# Shaping a minibinder against AcpK

The target is the bacterial polyketide biosynthesis acyl-carrier-protein AcpK: MTVDDIRSLIEQAVRQVVPGIGERRIDASDSLEALGADSMDRADIVMDVLAGMQLRVPLVETFGPRDIGELATRLHALSGQSAQRRG

The starting design is a 91-residue minibinder: SSSSEEEEAEAEKLIAKAKKEVKKMVEGKESIFFADDLEEARKGGFAKINRLLVKMLKLFKKARAILKRKGKKEGVEEVLEVFEEAMKLMQ

In silico complex, binder last:
């Protein structure tokens, strides 16, 4: 699963979770807050993405990123740590 | 009349359940720090915390949805405040 795949999961979750988002363009530089997400929406989005990635990490490991691009990169890095033992 | 009151009572019940899950998350976070040094024990603790977060979030979302449909703006704000407080405890 690439960073771009994870960004797509994030965007899909944002559209499902944030009321009134509609067809608004979502860029990697957007923060979830700027898109209208409250703290529950942000947690909901991240947990939906984690489930779609089948990634089992605590939500606190996903804190810190300020925009969607940084979040996708963080989640990709976390998934890479889990996948290292497969190869 | 009874269905409307039942929904409001359900929302309050969901909030109470979510608060219980917050307490479990706080306790689980502390036990991860004091677990034996096995990586398997830490992975199990993280999975438990994520499961509790999912349960908590589902409960708060249901409560928020009910309160929003019933026009209980103060109740919706209360749910958000409780959730934000819980998330600060996890940081």
């Amino acid at each position: 699963m690439t960073v771009d795949d994870i960004r797509s999961l994030i965007e899909q979750a944002v559209r499902q979770v944030v009321p009134g988002i509609g067809e608004r363009r979502i860029d990697a530089s957007d923060s979830l807050e700027a898109l209208g997400a409250d703290s529950m929406d942000r947690a909901d989005i991240v947990m939906d993405v984690l489930a779609g990635m089948q990634l089992r990490v605590p939500l606190v490991e996903t804190f810190g990123p300020r925009d969607i691009g940084e979040l996708a990169t963080r989640l990709h890095a976390l998934s890479g740590q889990s996948a290292q033992r497969r190869g | 009349s009874s269905s409307s009151e039942e929904e409001e009572a359900e929302a309050e019940k969901l909030i109470a359940k979510a608060k219980k899950e917050v307490k479990k998350m706080v306790e689980g976070k502390e036990s991860i720090f004091f677990a034996d040094d096995l990586e398997e024990a830490r992975k199990g603790g993280f999975a438990k915390i994520n499961r509790l977060l999912v349960k908590m979030l589902k409960l708060f979302k249901k409560a928020r949805a009910i309160l929003k449909r019933k026009g209980k703006k103060e109740g919706v704000e209360e749910v958000l405040e409780v959730f934000e407080e819980a998330m600060k405890l996890m940081q």

The site on AcpK has two parts. In one, Ser39, Met40, Ala43 and Met47 lie among the acidic Asp38, Asp41 and Asp44. The other is a nonpolar patch formed by Val57, Pro58, Leu59, Val60 and Phe63. The binder meets both with its second and third helices.

Every reported effect rests on a prediction model's score for the interface, so structures and outcomes alike are computed, not measured. Each trial edits the baseline, meaning the best binder so far.

## Helix 2 and its neighbours

What happens when binder Leu53 goes to Gln and Glu84 to Asp?

Prediction: Computed binding is about level, and the baseline stays. On helix 2, Gln53 still rests against target Leu59 and adds a hydrogen bond to its backbone. On helix 3, Asp84 keeps the hydrogen bond to target Ser39 but gives up the packing, while binder Met90 leaves target Val60. Gains and losses may cancel.

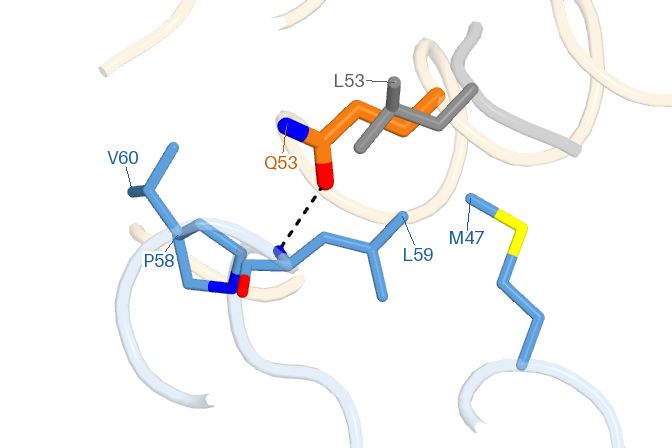
Leu53 to Gln near target Met47, Pro58, Leu59 and Val60, with the old side chain gray, the new one orange and target residues blue. Dashes in these pictures mark polar contacts in a single prediction; some don't hold up in repeat predictions, and the text doesn't count them.

How about Leu57 to Tyr with Arg64 to Gly, both on helix 2?

Prediction: The variant is inferior by the score. In the baseline, Leu57 lies against target Met40 and Ala43, and Arg64 forms salt bridges with target Asp38 and Asp41. Glycine cannot make those bridges and tends to loosen helices, a plausible cost, but the model cannot place the variant reliably and neither edit is isolated.

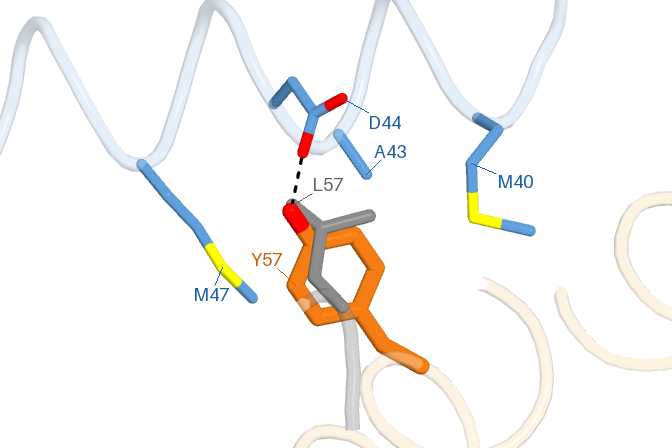
Leu57 to Tyr beside target Met40, Ala43, Asp44 and Met47.

What follows from Asn50 to Leu on helix 2 and Met87 to Arg on helix 3?

Prediction: Predicted affinity is lower. With no dependable structure for the variant, the clues are the old contacts. Leucine's side chain cannot replace the hydrogen bond from Asn50 to the backbone of target Leu59, and arginine brings a charge where Met87 meets target Phe63. Either could hurt.

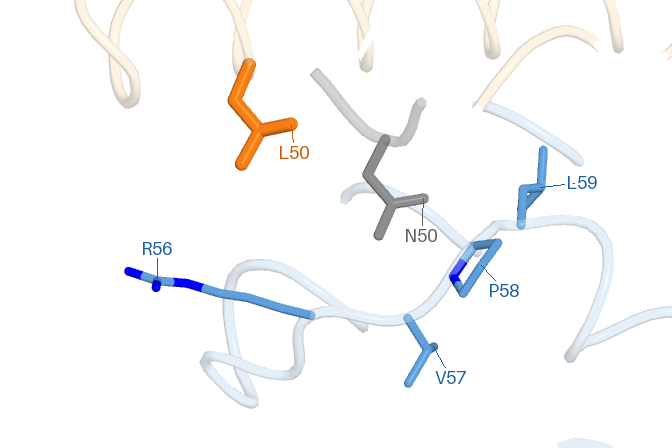
Asn50 to Leu, overlaid on the baseline pose, near target Arg56, Val57, Pro58 and Leu59.

What does Leu53 to Val do alone?

Prediction: Computed binding goes up, and Val53 enters the baseline. The shorter side chain only grazes target Leu59, and contacts shift around it. Binder Phe46 reaches target Val57, binder Asn50 trades target Pro58 for Met47, and binder Gln91 replaces Met90 against target Val60. A smaller residue here may let the surfaces settle together differently.

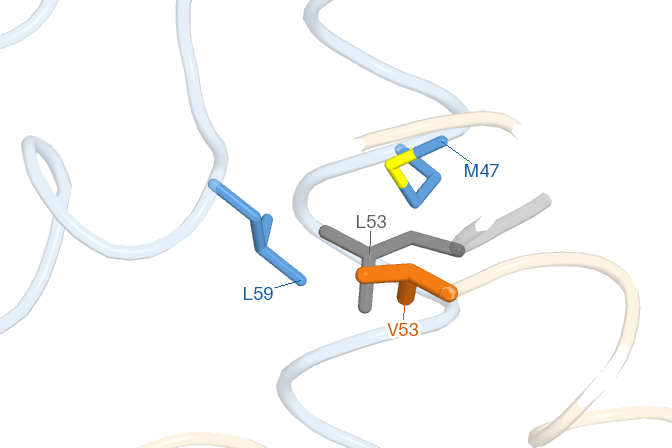
Leu53 to Val with target Met47 and Leu59.

What if Lys61 and Lys68, further along helix 2, both go to Glu?

Prediction: By the model, this design is far less likely to bind. Lys61 normally forms a salt bridge with target Asp44, while Lys68 just brushes target Asp38. The variant's placement is uncertain, but swapping positive charges for negative ones beside these aspartates probably turns attraction into repulsion.

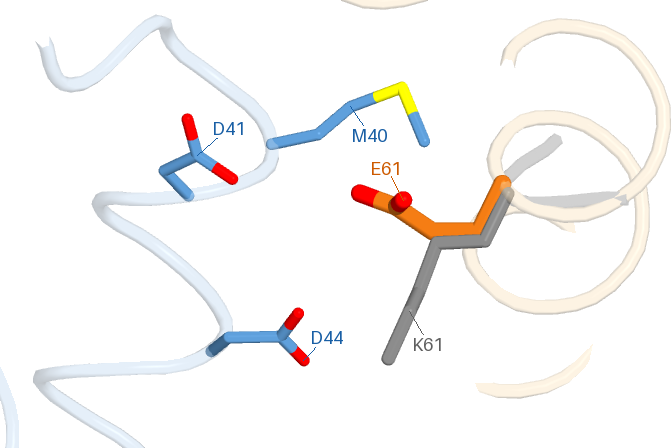
Lys61 to Glu, overlaid on the baseline pose, near target Met40, Asp41 and Asp44.

How do Glu21 to Leu and Leu57 to Phe fare together?

Prediction: The pair is superior by the score, and both edits carry forward. Phe57 keeps leucine's contacts with target Met40 and Ala43 and extends to Asp44 and Met47. Binder Val79 gains contact with target Met40, although binder Phe46 and Asn50 lose some packing. Position 21, on helix 1, has no lasting contact with AcpK either way, so the broad ring is the likelier contributor, though it is not tested alone.

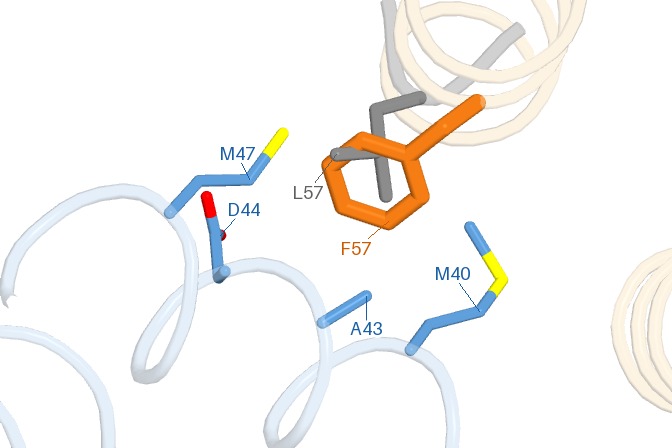
Leu57 to Phe among target Met40, Ala43, Asp44 and Met47.

## Around target Met40 and the aspartates

What comes of binder Arg64 to Leu with Phe83 to Tyr?

Prediction: Computed binding goes down sharply. Leu64 still touches target Met40, but the salt bridges to Asp38 and Asp41 are gone. On helix 3, Tyr83 holds target Ser39 and Met40 but loses phenylalanine's contact with Ala43, and binder Val79 slips off Met40. The missing charge, the added hydroxyl or both could be responsible.

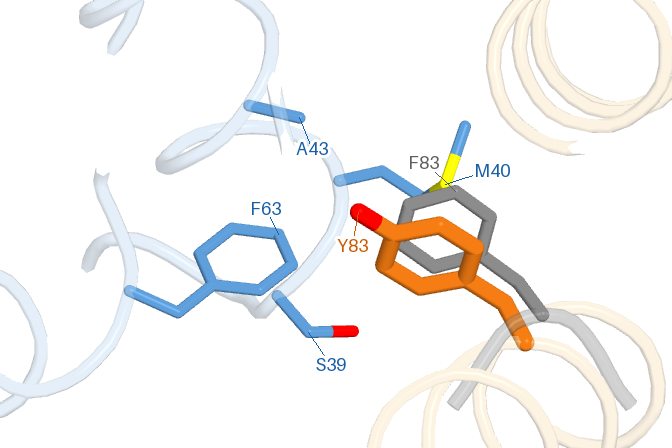
Phe83 to Tyr with target Ser39, Met40, Ala43 and Phe63.

And Lys61 to Met with Arg64 to Ala?

Prediction: Predicted affinity is much lower. The model settles on no clear arrangement, but neither new side chain can form the baseline's salt bridges to target Asp38, Asp41 and Asp44. Since no negative charge is added this time, the result suggests that simply losing these long, positive side chains is costly.

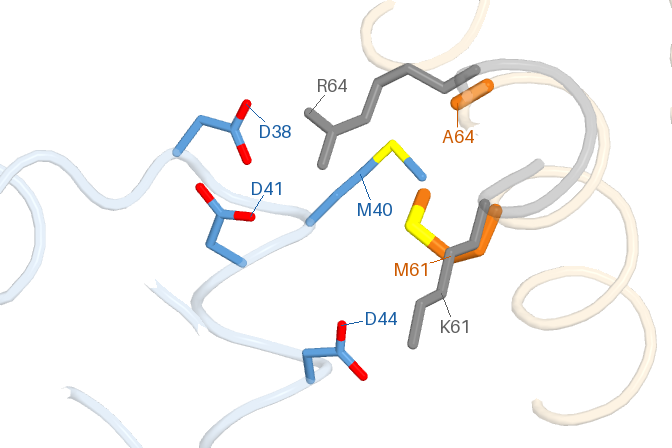
Lys61 to Met and Arg64 to Ala, overlaid on the baseline pose, near target Asp38, Met40, Asp41 and Asp44.

What happens with Phe83 to Leu and Gln91 to Leu?

Prediction: The score rates this design far inferior. In the baseline, Phe83 covers target Ser39, Met40 and Ala43, and Gln91, at the binder's tail, leans on target Phe63. There is no trustworthy pose to show what the leucines do, and this trial cannot separate their effects.

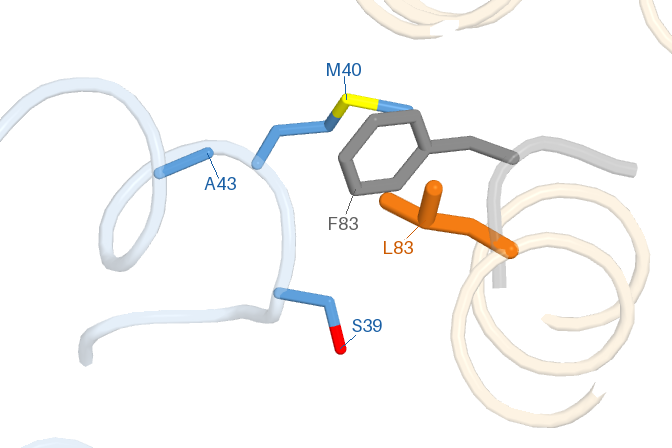
Phe83 to Leu beside target Ser39, Met40 and Ala43.

What about Phe83 to Leu by itself?

Prediction: Computed binding falls steeply, so this edit is enough for a large loss without any change at the tail. The bound structure is again uncertain. Leucine is nonpolar too, which suggests that the surface around target Met40 and Ala43 needs the size or flat face of an aromatic ring.

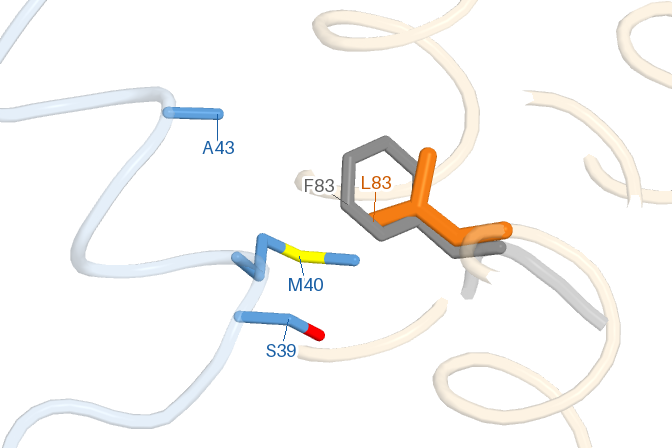
Target Ser39, Met40 and Ala43 around the Phe83 to Leu edit.

## Along helix 3 and beyond

How does the binder respond to Met87 to Ser?

Prediction: It is less likely to bind, by the model. Met87 spans target Leu59 and Phe63, whereas Ser87 scarcely reaches Phe63. A short, polar side chain seems a poor match for this greasy patch.

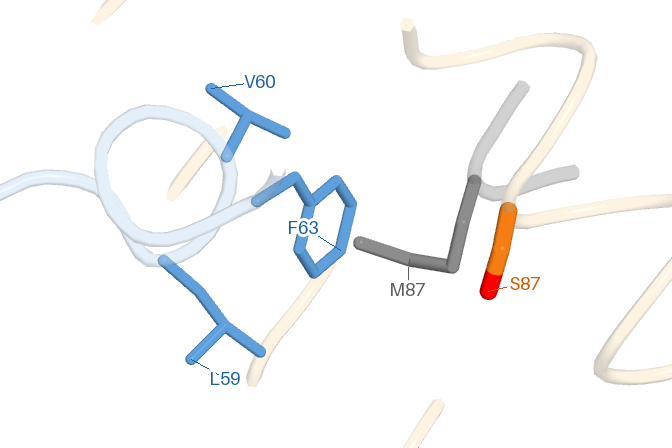
Met87 to Ser near target Leu59, Val60 and Phe63.

What do Lys61 to Tyr and Leu80 to Phe bring?

Prediction: Predicted affinity drops a long way. Tyrosine cannot supply the salt bridge from Lys61 to target Asp44, and phenylalanine may crowd the spot where Leu80 fits against target Asp38 and Met40. Both explanations are tentative, as the model finds no convincing way to seat this variant.

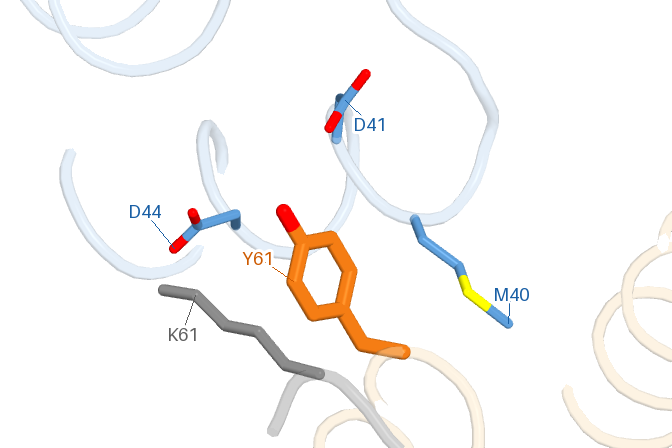
Lys61 to Tyr, overlaid on the baseline pose, near target Met40, Asp41 and Asp44.

What is the effect of Glu84 to Val?

Prediction: The edit leaves the design inferior by the score. Glu84 both touches target Ser39 and hydrogen bonds to it, while Val84 makes only glancing contact. Valine's side chain cannot accept a hydrogen bond, which probably accounts for the loss.

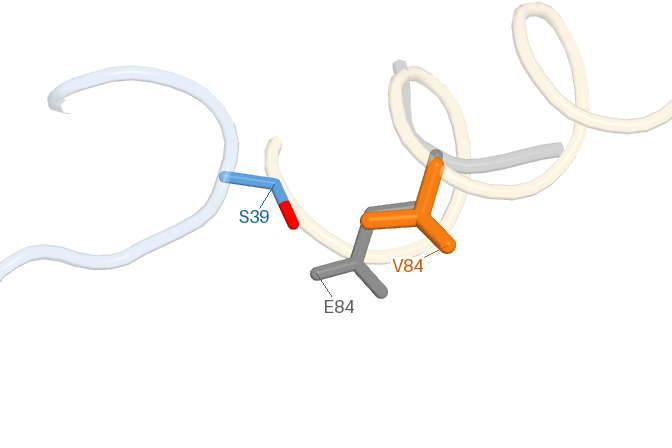
Glu84 to Val beside target Ser39.

What about Met90 to Arg, at the end of helix 3?

Prediction: The model makes this variant much less likely to bind. Arg90 actually sits more fully against target Val60 than Met90 does. Elsewhere, binder Phe60 gains target Met40 and binder Val53 loses target Leu59. These contacts do not explain so large a drop, though placing a charge on a nonpolar patch may contribute.

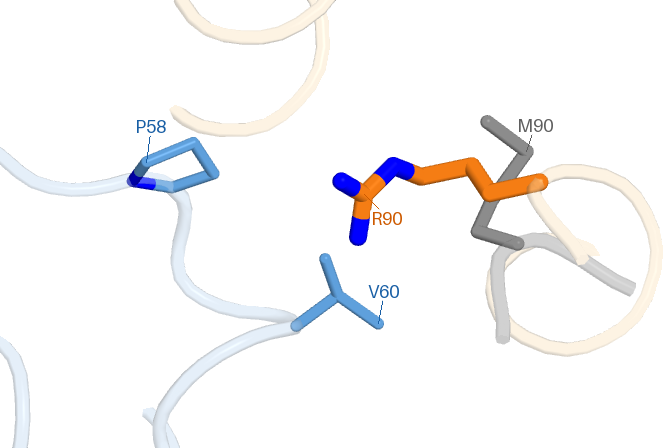
Met90 to Arg near target Pro58 and Val60.

How do Phe34 to Lys and Glu84 to Asp work out?

Prediction: Predicted affinity is higher, and both edits join the baseline. Asp84 preserves the hydrogen bond to target Ser39 without glutamate's packing, while position 34 on helix 1 makes no consistent target contact before or after. The contacts leave the gain unexplained. Asp84 also appears in the level first trial, so the other edits may matter.

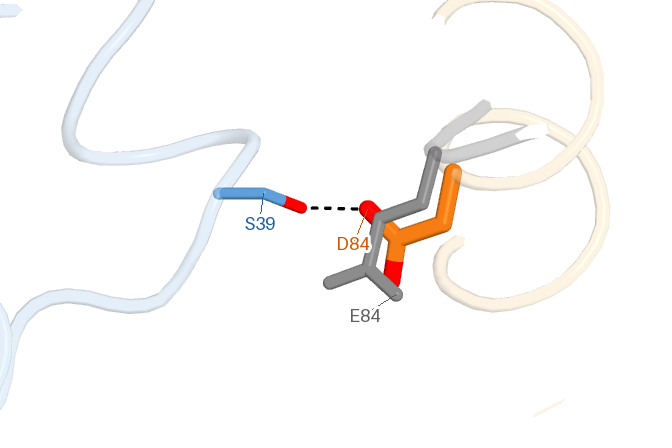
Glu84 to Asp beside target Ser39.

What results from Phe83 to Trp with Met87 to Leu?

Prediction: Computed binding goes up, and both edits are kept. Trp83 retains target Ser39, Met40 and Ala43, reaches Leu59, and hydrogen bonds to the Ser39 backbone. Leu87 takes over methionine's contact with target Phe63. Binder Met90 gains target Val60 as binder Val54 loses target Met47. Tryptophan's larger ring system and NH donor plausibly help, though leucine may share the credit.

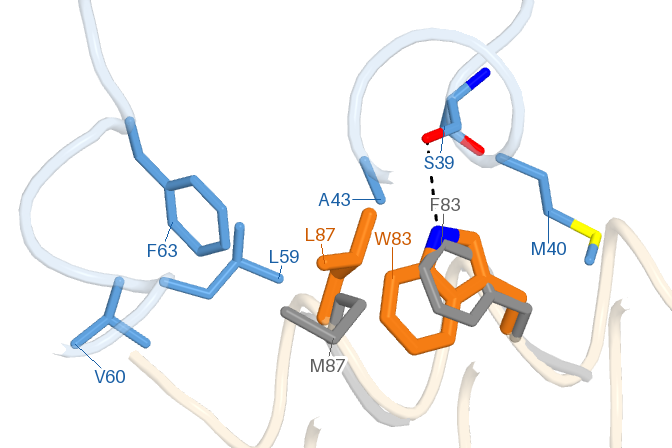
Phe83 to Trp and Met87 to Leu with target Ser39, Met40, Ala43, Leu59, Val60 and Phe63.

## The whole interface

The best design overall is: SSSSEEEEAEAEKLIAKAKKLVKKMVEGKESIFKADDLEEARKGGFAKINRLVVKMFKLFKKARAILKRKGKKEGVEEVLEVWDEALKLMQ

It carries Glu21 to Leu, Phe34 to Lys, Leu53 to Val, Leu57 to Phe, Phe83 to Trp, Glu84 to Asp and Met87 to Leu. By the score it is far superior to the start, and its interface is predicted with confidence.

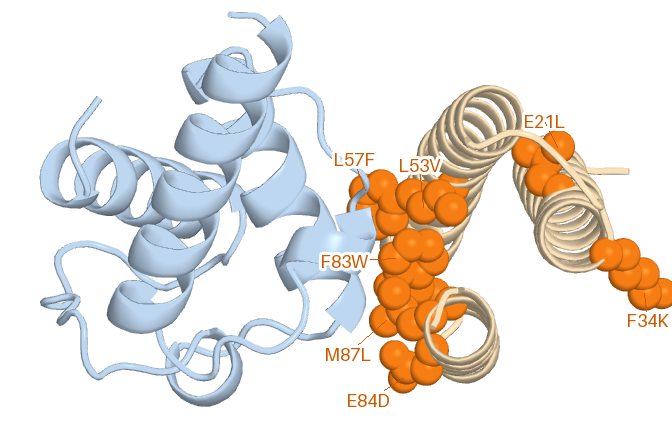
The final complex, with the target pale blue, the binder pale orange and side chains that differ from the start as orange spheres.

For AcpK, the predictions favor an aromatic centre, with binder Phe57 and Trp83 covering target Met40 and Ala43 and binder Val79 and Leu80 alongside. They favor positive charge next to it, with binder Lys61 paired to target Asp44 and binder Arg64 to target Asp38 and Asp41. Hydrogen bonds complete the polar contacts: binder Asp84 or Glu84 to target Ser39, and binder Asn50 to the backbone of target Leu59. The nonpolar patch appears to suit a compact Val53, leucine or methionine at 87, and Met90 on the binder.

The clearest things to avoid, each tested alone, are leucine at 83, valine at 84, serine at 87 and arginine at 90. Replacing binder Lys61 or Arg64 is only tested in paired edits, but every such design has lower predicted affinity.